Shaping a Minibinder for a Bacterial Pyridoxamine 5'-Phosphate Oxidase Family Protein

The target is a bacterial protein of the pyridoxamine 5'-phosphate oxidase family, possibly a single domain of it. Its site combines helical surface with neighbouring loops.

Target sequence: MAEFFDKIEDKHQRFIEEQPMFFIATACADGRVNLSPKGMDTFKVLSPNRFVYLDLTGSGNETAAHIKKDGRVTVMFNSYTRNPLILRLYGQGHVIRPGHLEFDELSSNFIERSGTRQFISVDVESVQTSCGYAVPLMEISGERDTLEKWATTKGKDGLKEYKKIKNSQSIDGFDTGLNDE

Starting binder, 66 residues: GREELKAQLSEVNQAVVEVMDRMFDYEDKFRAGRGVKESDFEDYRRLAEILEALAARQDALEAALQ

Folding the sequences together gives this model.
Amino acid sequence: MAEFFDKIEDKHQRFIEEQPMFFIATACADGRVNLSPKGMDTFKVLSPNRFVYLDLTGSGNETAAHIKKDGRVTVMFNSYTRNPLILRLYGQGHVIRPGHLEFDELSSNFIERSGTRQFISVDVESVQTSCGYAVPLMEISGERDTLEKWATTKGKDGLKEYKKIKNSQSIDGFDTGLNDE
Amino acid sequence: GREELKAQLSEVNQAVVEVMDRMFDYEDKFRAGRGVKESDFEDYRRLAEILEALAARQDALEAALQ
């Protein structure tokens, strides 16, 4: 039932492009496991062994802290339609922020958003598929834009201050690297 | 008038920020698991209801200004 691949194949990419959301998990040896839902067309496969997602400013920044301290990342997509599938991408993460050589190029893959905090780039080491027959059928009824409006209203300076105050450490007190200059 | 609608939208936008900032603070508290009270969940639920109403108000004001 489970099958493993060394890379993201075309069939996996087509499945990824069909999904309205994904989940990202990170951990270190200490502290809590992080699990975050993501949506809003923030995921891009760059090559068979690399993907990136646009990480929007929000309450938590545990992913960045865990990448800095450990580096392991798992992303999961699952089908909500009659064709069941669970897709997991395993790899090593890297945080790409303004000032990094790749930041502008990565930005070109996404709709410009006021709330862009960083990109999470992952070097994919393994891809797993499994069935997912226990996942219920669902239909998307709409998109939320409240986080985007929150970010727009705070503005560039407000977001910079928010990130400095709230996003510099994880809930376990691990450094996120956000203020490394 | 149009200027009044813009002022109302600005007010609602700021209210959304205030409510979301408070909800984010609760979310941090819940994830950390320290000092969490039962009333915190009630307060969070109340904030979520307020946010839903504010978001609907934002949508209406934006539509009126198009």

The binder's first helix lies along target Thr146, Trp150, Thr153 and Lys154 and reaches the loop residues Ser59, Arg32 and Ile171. Its second helix meets target Thr146 and Lys149. Every structure and outcome here is a computer prediction, not a laboratory measurement.

Each step alters the running best, which is initially the starting binder. Replacements always name binder residues.

1. Binder Leu51, in the second helix, rests against target Thr146, while Lys29 and Glu49 make no lasting target contact. Should we expect Lys29Leu, Glu49Ala and Leu51Val to change binding? Predicted binding is about the same, and the starting design stays. Leu29 and Ala49 remain off the interface, and the shorter Val51 only grazes Thr146, suggesting that close packing there matters little.

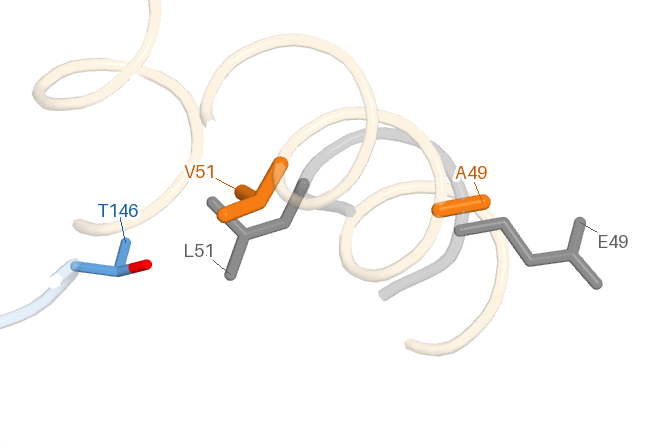
Leu51Val and Glu49Ala with target Thr146; old side chains are gray, new ones orange and target residues blue. Each close-up shows one of several predicted models, with close polar atoms joined by dashes; a bond that most other predictions lack is treated as absent in the text.

2. Binder Val16, in the first helix, grazes target Thr146. In the second, Gln58 brushes target Lys149 and Glu42 has no stable partner. Do Val16Leu, Glu42Asp and Gln58Trp make a better binder? Yes, by prediction, and all three carry forward. Leu16 lies against target Lys149 and Trp150, Trp58 also meets Lys149, and Asp42 stays clear. Binder Glu62 loses its salt bridge to Lys149. Covering the lysine's hydrocarbon stem may outweigh that loss, though no single replacement can take the credit.

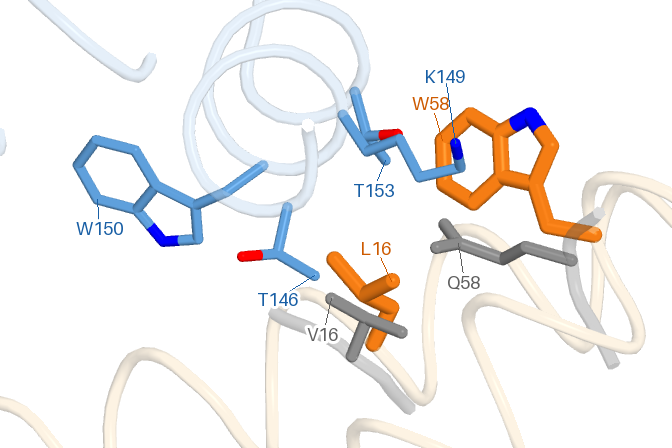
Val16Leu and Gln58Trp with target Thr146, Lys149, Trp150 and Thr153.

3. Binder Val17 sits against target Trp150, Thr153 and Lys154; Phe24 against Ser59, Trp150 and Tyr162; and Leu51 against Thr146. Is binding worse or better with Val17Pro, Phe24Leu and Leu51Phe? The prediction is far worse, and the set is dropped. No reliable bound arrangement emerges. Proline can disrupt a helix and leucine lacks the aromatic ring, but these possible causes cannot be separated.

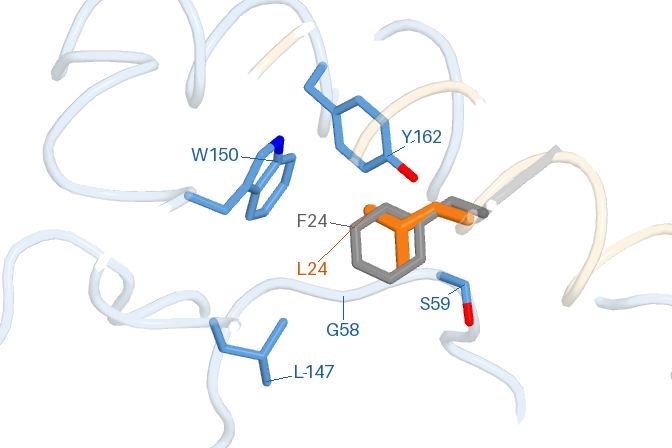
Phe24Leu with target Ser59, Leu147, Trp150 and Tyr162.

4. Binder Leu16 contacts target Lys149 and Trp150, while Ala55, in the second helix, skims Thr146 and Lys149. Are Leu16Met and Ala55Leu likely to strengthen binding? No, they are predicted to weaken it, and neither is kept. Met16 retains leucine's partners and Leu55 presses on Thr146, but binder Met20 loses target Leu147 and binder Leu51 loses Thr146. The extra bulk at 55 may displace its neighbours.

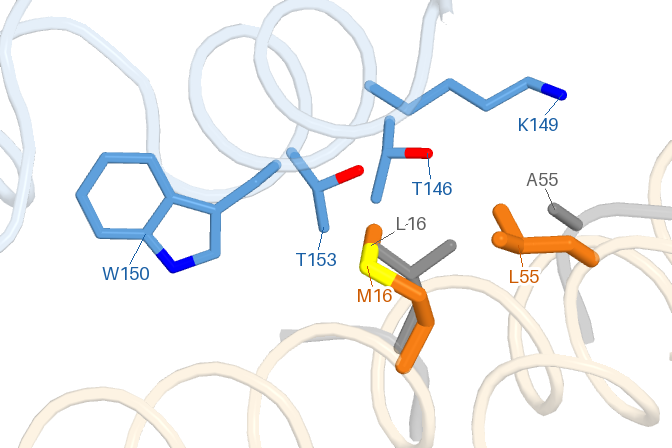
Leu16Met and Ala55Leu with target Thr146, Lys149, Trp150 and Thr153.

5. Binder Asp28, late in the first helix, makes only glancing contact with target Ser59. Should Asp28Met leave binding intact or change it? It changes predicted binding for the better and joins the running best. Met28 settles against target Ser59, Gly60 and Ile171, although binder Arg34 now approaches the like-charged target Arg32. This lone replacement suggests that a long, flexible, nonpolar side chain suits these loops better than a short acid.

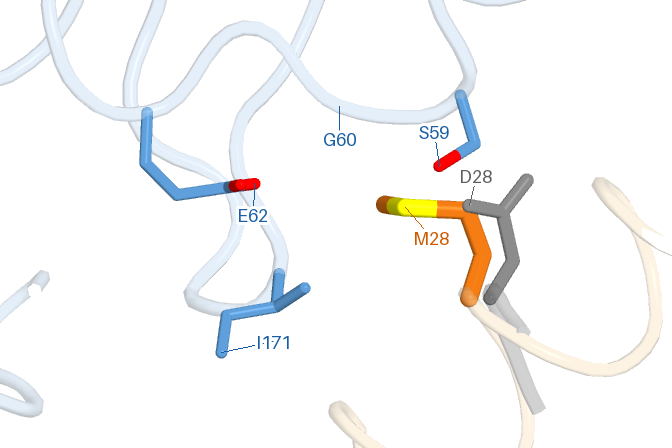
Asp28Met with target Ser59, Gly60, Glu62 and Ile171.

6. Binder Phe24 lies against target Ser59 and Trp150, and Met28 against Ser59, Gly60 and Ile171. Does the Phe24Tyr and Met28Ile version outdo the running best? No, it is modelled as a poorer binder and set aside. Tyr24 keeps the same partners, but Ile28 retains only Ser59, and binder Met20 loses target Leu147. Isoleucine probably lacks methionine's reach, though tyrosine's hydroxyl could also cost something.

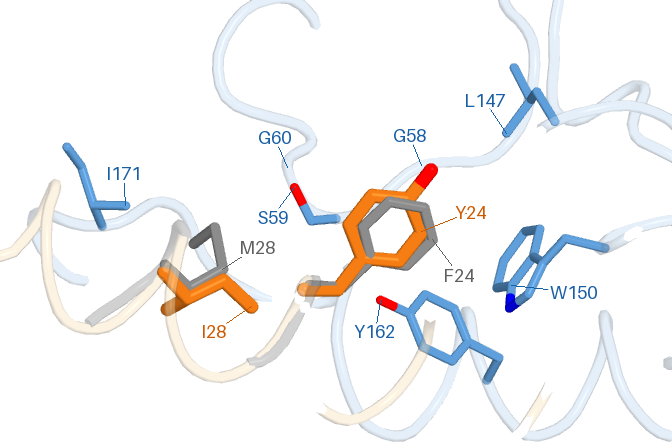
Phe24Tyr and Met28Ile with target Ser59, Gly60, Trp150 and Ile171.

7. Along the first helix, binder Asn13 touches target Thr153, Leu16 covers Lys149 and Trp150, and Asp25 forms a salt bridge with Lys166. Is binding worse or better with Asn13Gln, Leu16Asp and Asp25Glu? Worse, in the prediction, so the running best stands. Glu25 preserves the bridge, but Gln13 and Asp16 scarcely reach their partners, and the binder loses contact with target Leu147 and Gly60. Even beside a lysine, an acid seems a poor substitute for nonpolar packing at 16.

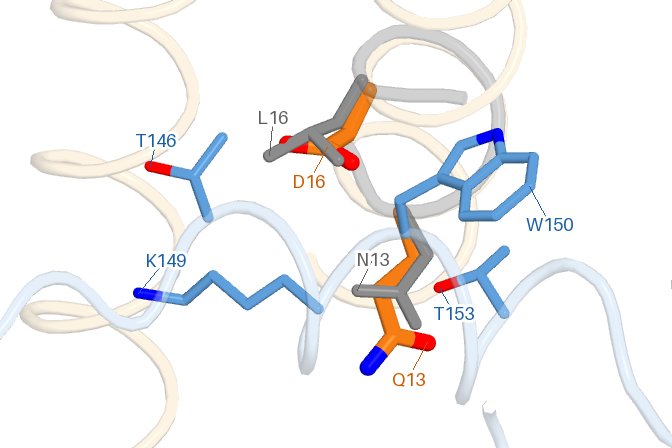
Leu16Asp and Asn13Gln with target Thr146, Lys149, Trp150 and Thr153.

8. Binder Asn13 rests on target Thr153, and Glu27, farther along the same helix, hydrogen-bonds to target Ser59. Are Asn13Lys and Glu27Asp likely to strengthen binding? Yes, computed binding improves, and both are adopted. Lys13 keeps the Thr153 contact, while Asp27 holds the hydrogen bond and also nestles against Ser59. Binder Met20 loses target Leu147, and Met28 loses Gly60. The shorter acid may fit the loop more snugly, but either replacement could be responsible.

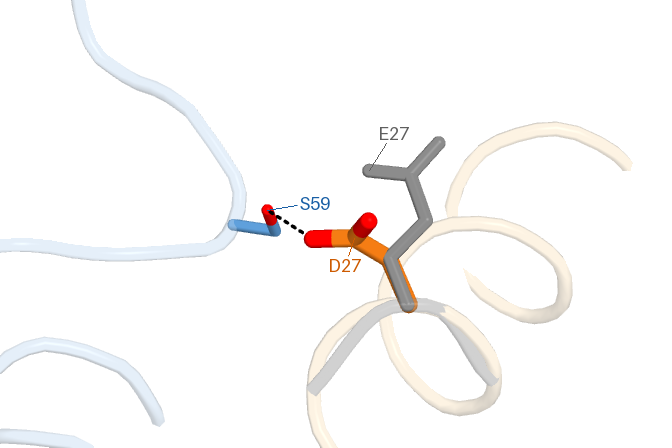
Glu27Asp with target Ser59.

9. Binder Met28 now touches target Ser59 and Ile171. Should we expect Met28Asp, restoring the original residue, to change binding? Yes, it worsens predicted binding, and methionine stays. Asp28 merely brushes target Ser59 and Lys166, and binder Asp27 loses its hydrogen bond, although Met20 regains target Leu147. Methionine probably both covers Ile171 and helps seat its neighbour against the loop.

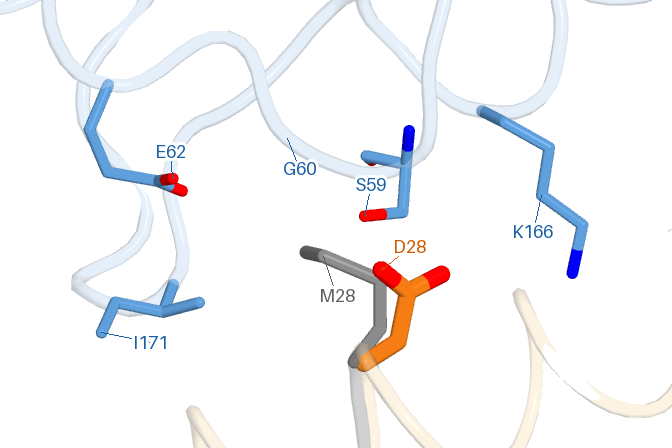
Met28Asp with target Ser59, Gly60, Glu62, Lys166 and Ile171.

10. Binder Phe24 contacts target Ser59, Trp150 and Tyr162; Ala32, at the end of the first helix, skims Arg32 and Ile171; and Trp58 leans on Lys149. Do Phe24Thr, Ala32Trp and Trp58Glu give a better binder? No, a far poorer one is predicted, and all are discarded. The model finds no convincing placement. Removing both aromatic side chains may strip away too much packing, and Trp32 may crowd the loops.

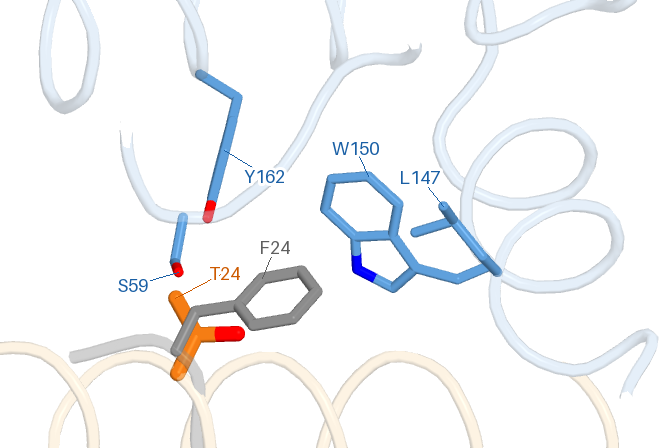
Phe24Thr with target Ser59, Leu147, Trp150 and Tyr162.

11. Binder Val17 meets target Trp150, Thr153 and Lys154. Asp21, one turn on, hydrogen-bonds to Trp150 and forms a salt bridge with Lys154, while Ala32 grazes Arg32 and Ile171. Is binding worse or better with Val17Trp, Asp21Trp and Ala32Thr? It is computed to be far worse, and none is retained. The binder moves: Trp17 lands near target Glu3 and Thr129, Trp21 near His12 and Leu85, and Thr32 has no lasting partner. The bulky rings probably cannot fit the original site, where the aspartate's polar bonds are also forfeited.

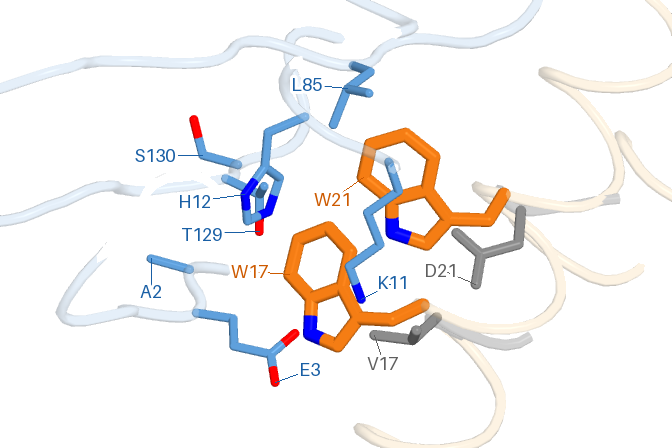
Val17Trp and Asp21Trp, with the old binder laid onto the new pose, near target Glu3, His12, Leu85 and Thr129.

12. Binder Met20, midway along the first helix, rests on target Thr146 and Trp150, Asp25 pairs with Lys166, and Ala32 brushes Arg32 and Ile171. Are Met20Phe, Asp25Ile and Ala32Glu likely to strengthen binding? No, predicted binding falls sharply, and the running best is unchanged. Phe20 adds target Leu147 and Glu32 meets Ile171, but Ile25 loses the salt bridge and binder Met28 loses Ile171. Those losses may matter, as may a rigid ring where methionine could flex.

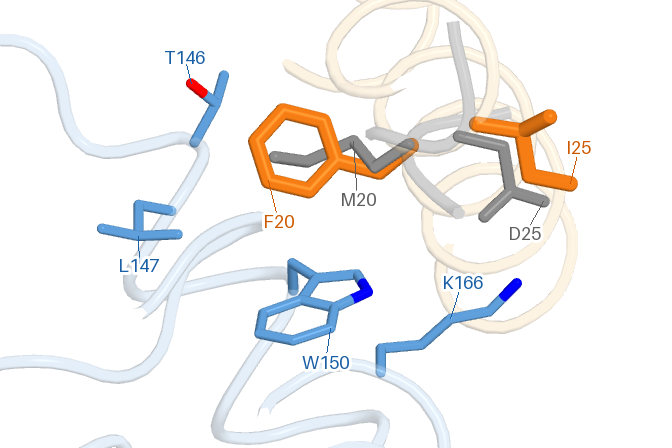
Met20Phe and Asp25Ile with target Thr146, Leu147, Trp150 and Lys166.

13. Binder Gln14 lightly touches target Thr153, and Leu16 lies against Lys149 and Trp150. Should Gln14Asn and Leu16Thr leave binding intact? They change predicted binding for the worse and are not kept. Asn14 still skims Thr153, but Thr16 has no steady contact, and binder Phe24 loses target Tyr162. Threonine is probably too short to fill leucine's place.

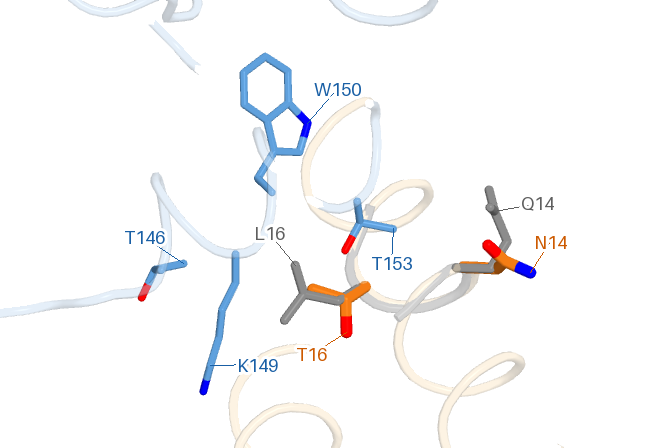
Leu16Thr and Gln14Asn with target Thr146, Lys149, Trp150 and Thr153.

14. Binder Leu16 contacts target Lys149 and Trp150, and Met20 contacts Thr146 and Trp150. In the second helix, Asp59 forms a salt bridge with Lys149 near the like-charged target Asp145. Is the Leu16Val, Met20Phe and Asp59Glu version the better binder? No, it is far poorer by prediction and goes no further. Val16 falls out of contact, Glu59 behaves like aspartate, and Phe20 adds target Leu147, as does binder Phe24. The contacts alone hardly explain so large a drop, though Phe20 is suspect, since it also appears in step 12.

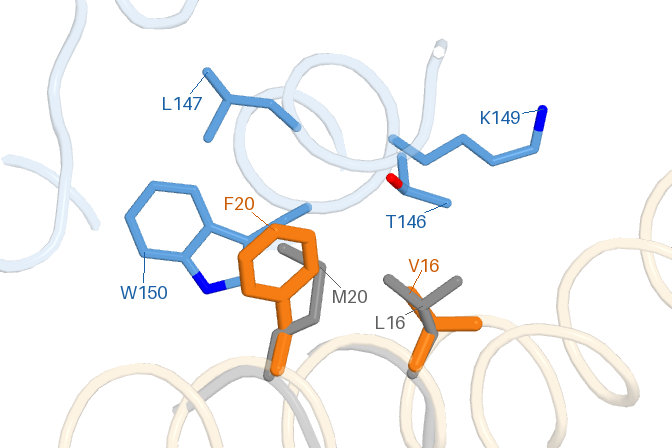
Met20Phe and Leu16Val with target Thr146, Leu147, Lys149 and Trp150.

15. Binder Phe24 sits against target Ser59, Trp150 and Tyr162, while Ala32 skims Arg32 and Ile171. Is binding worse or better with Phe24Glu and Ala32Gln? Far worse, as modelled, so neither is adopted. Glu24 keeps Ser59 and hydrogen-bonds to Tyr162 but leaves Trp150. Gln32 only brushes Arg32, and binder Met28 loses Ser59. A new hydrogen bond apparently cannot make up for the lost aromatic packing.

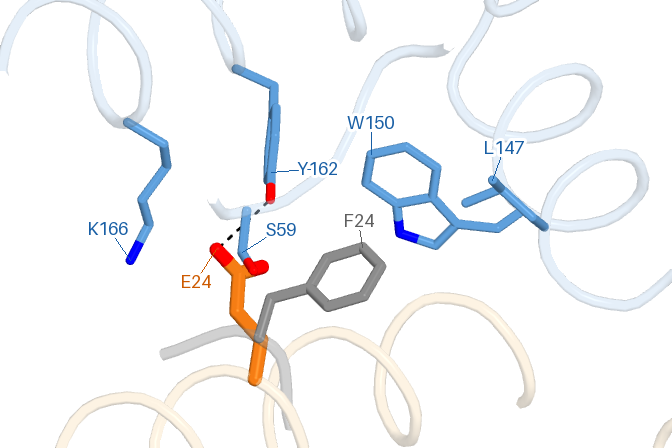
Phe24Glu with target Ser59, Leu147, Trp150, Tyr162 and Lys166.

The overall best comes from step 8 and carries Asn13Lys, Val16Leu, Glu27Asp, Asp28Met, Glu42Asp and Gln58Trp. It is predicted to bind far better than the start, with a confidently modelled interface.

Final binder: GREELKAQLSEVKQALVEVMDRMFDYDMKFRAGRGVKESDFDDYRRLAEILEALAARWDALEAALQ

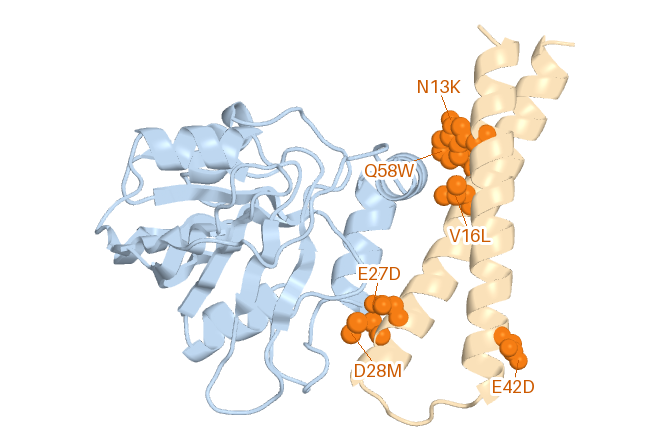
The whole final complex, with the target pale blue, the binder pale orange and side chains that differ from the start as orange spheres.

What does this target want? The predictions favor a nonpolar helical face around target Trp150: leucine at binder position 16, compact valine at 17, flexible methionine at 20 and phenylalanine at 24. Binder Trp58 joins Leu16 against target Lys149. Methionine at 28, reaching target Ser59 and Ile171, has the clearest support, because only that position is tested alone.

Around this core, the favored design pairs binder Asp21, Asp25 and Asp59 with target Lys154, Lys166 and Lys149, respectively. Binder Asp27 hydrogen-bonds to target Ser59, Arg31 pairs with target Glu62, and Lys13 rests on target Thr153.

Although most of the evidence comes from combined replacements, the predictions argue against short or acidic side chains at binder positions 16 and 28, proline at 17, large rings at 17, 20 and 21, and giving up phenylalanine at 24.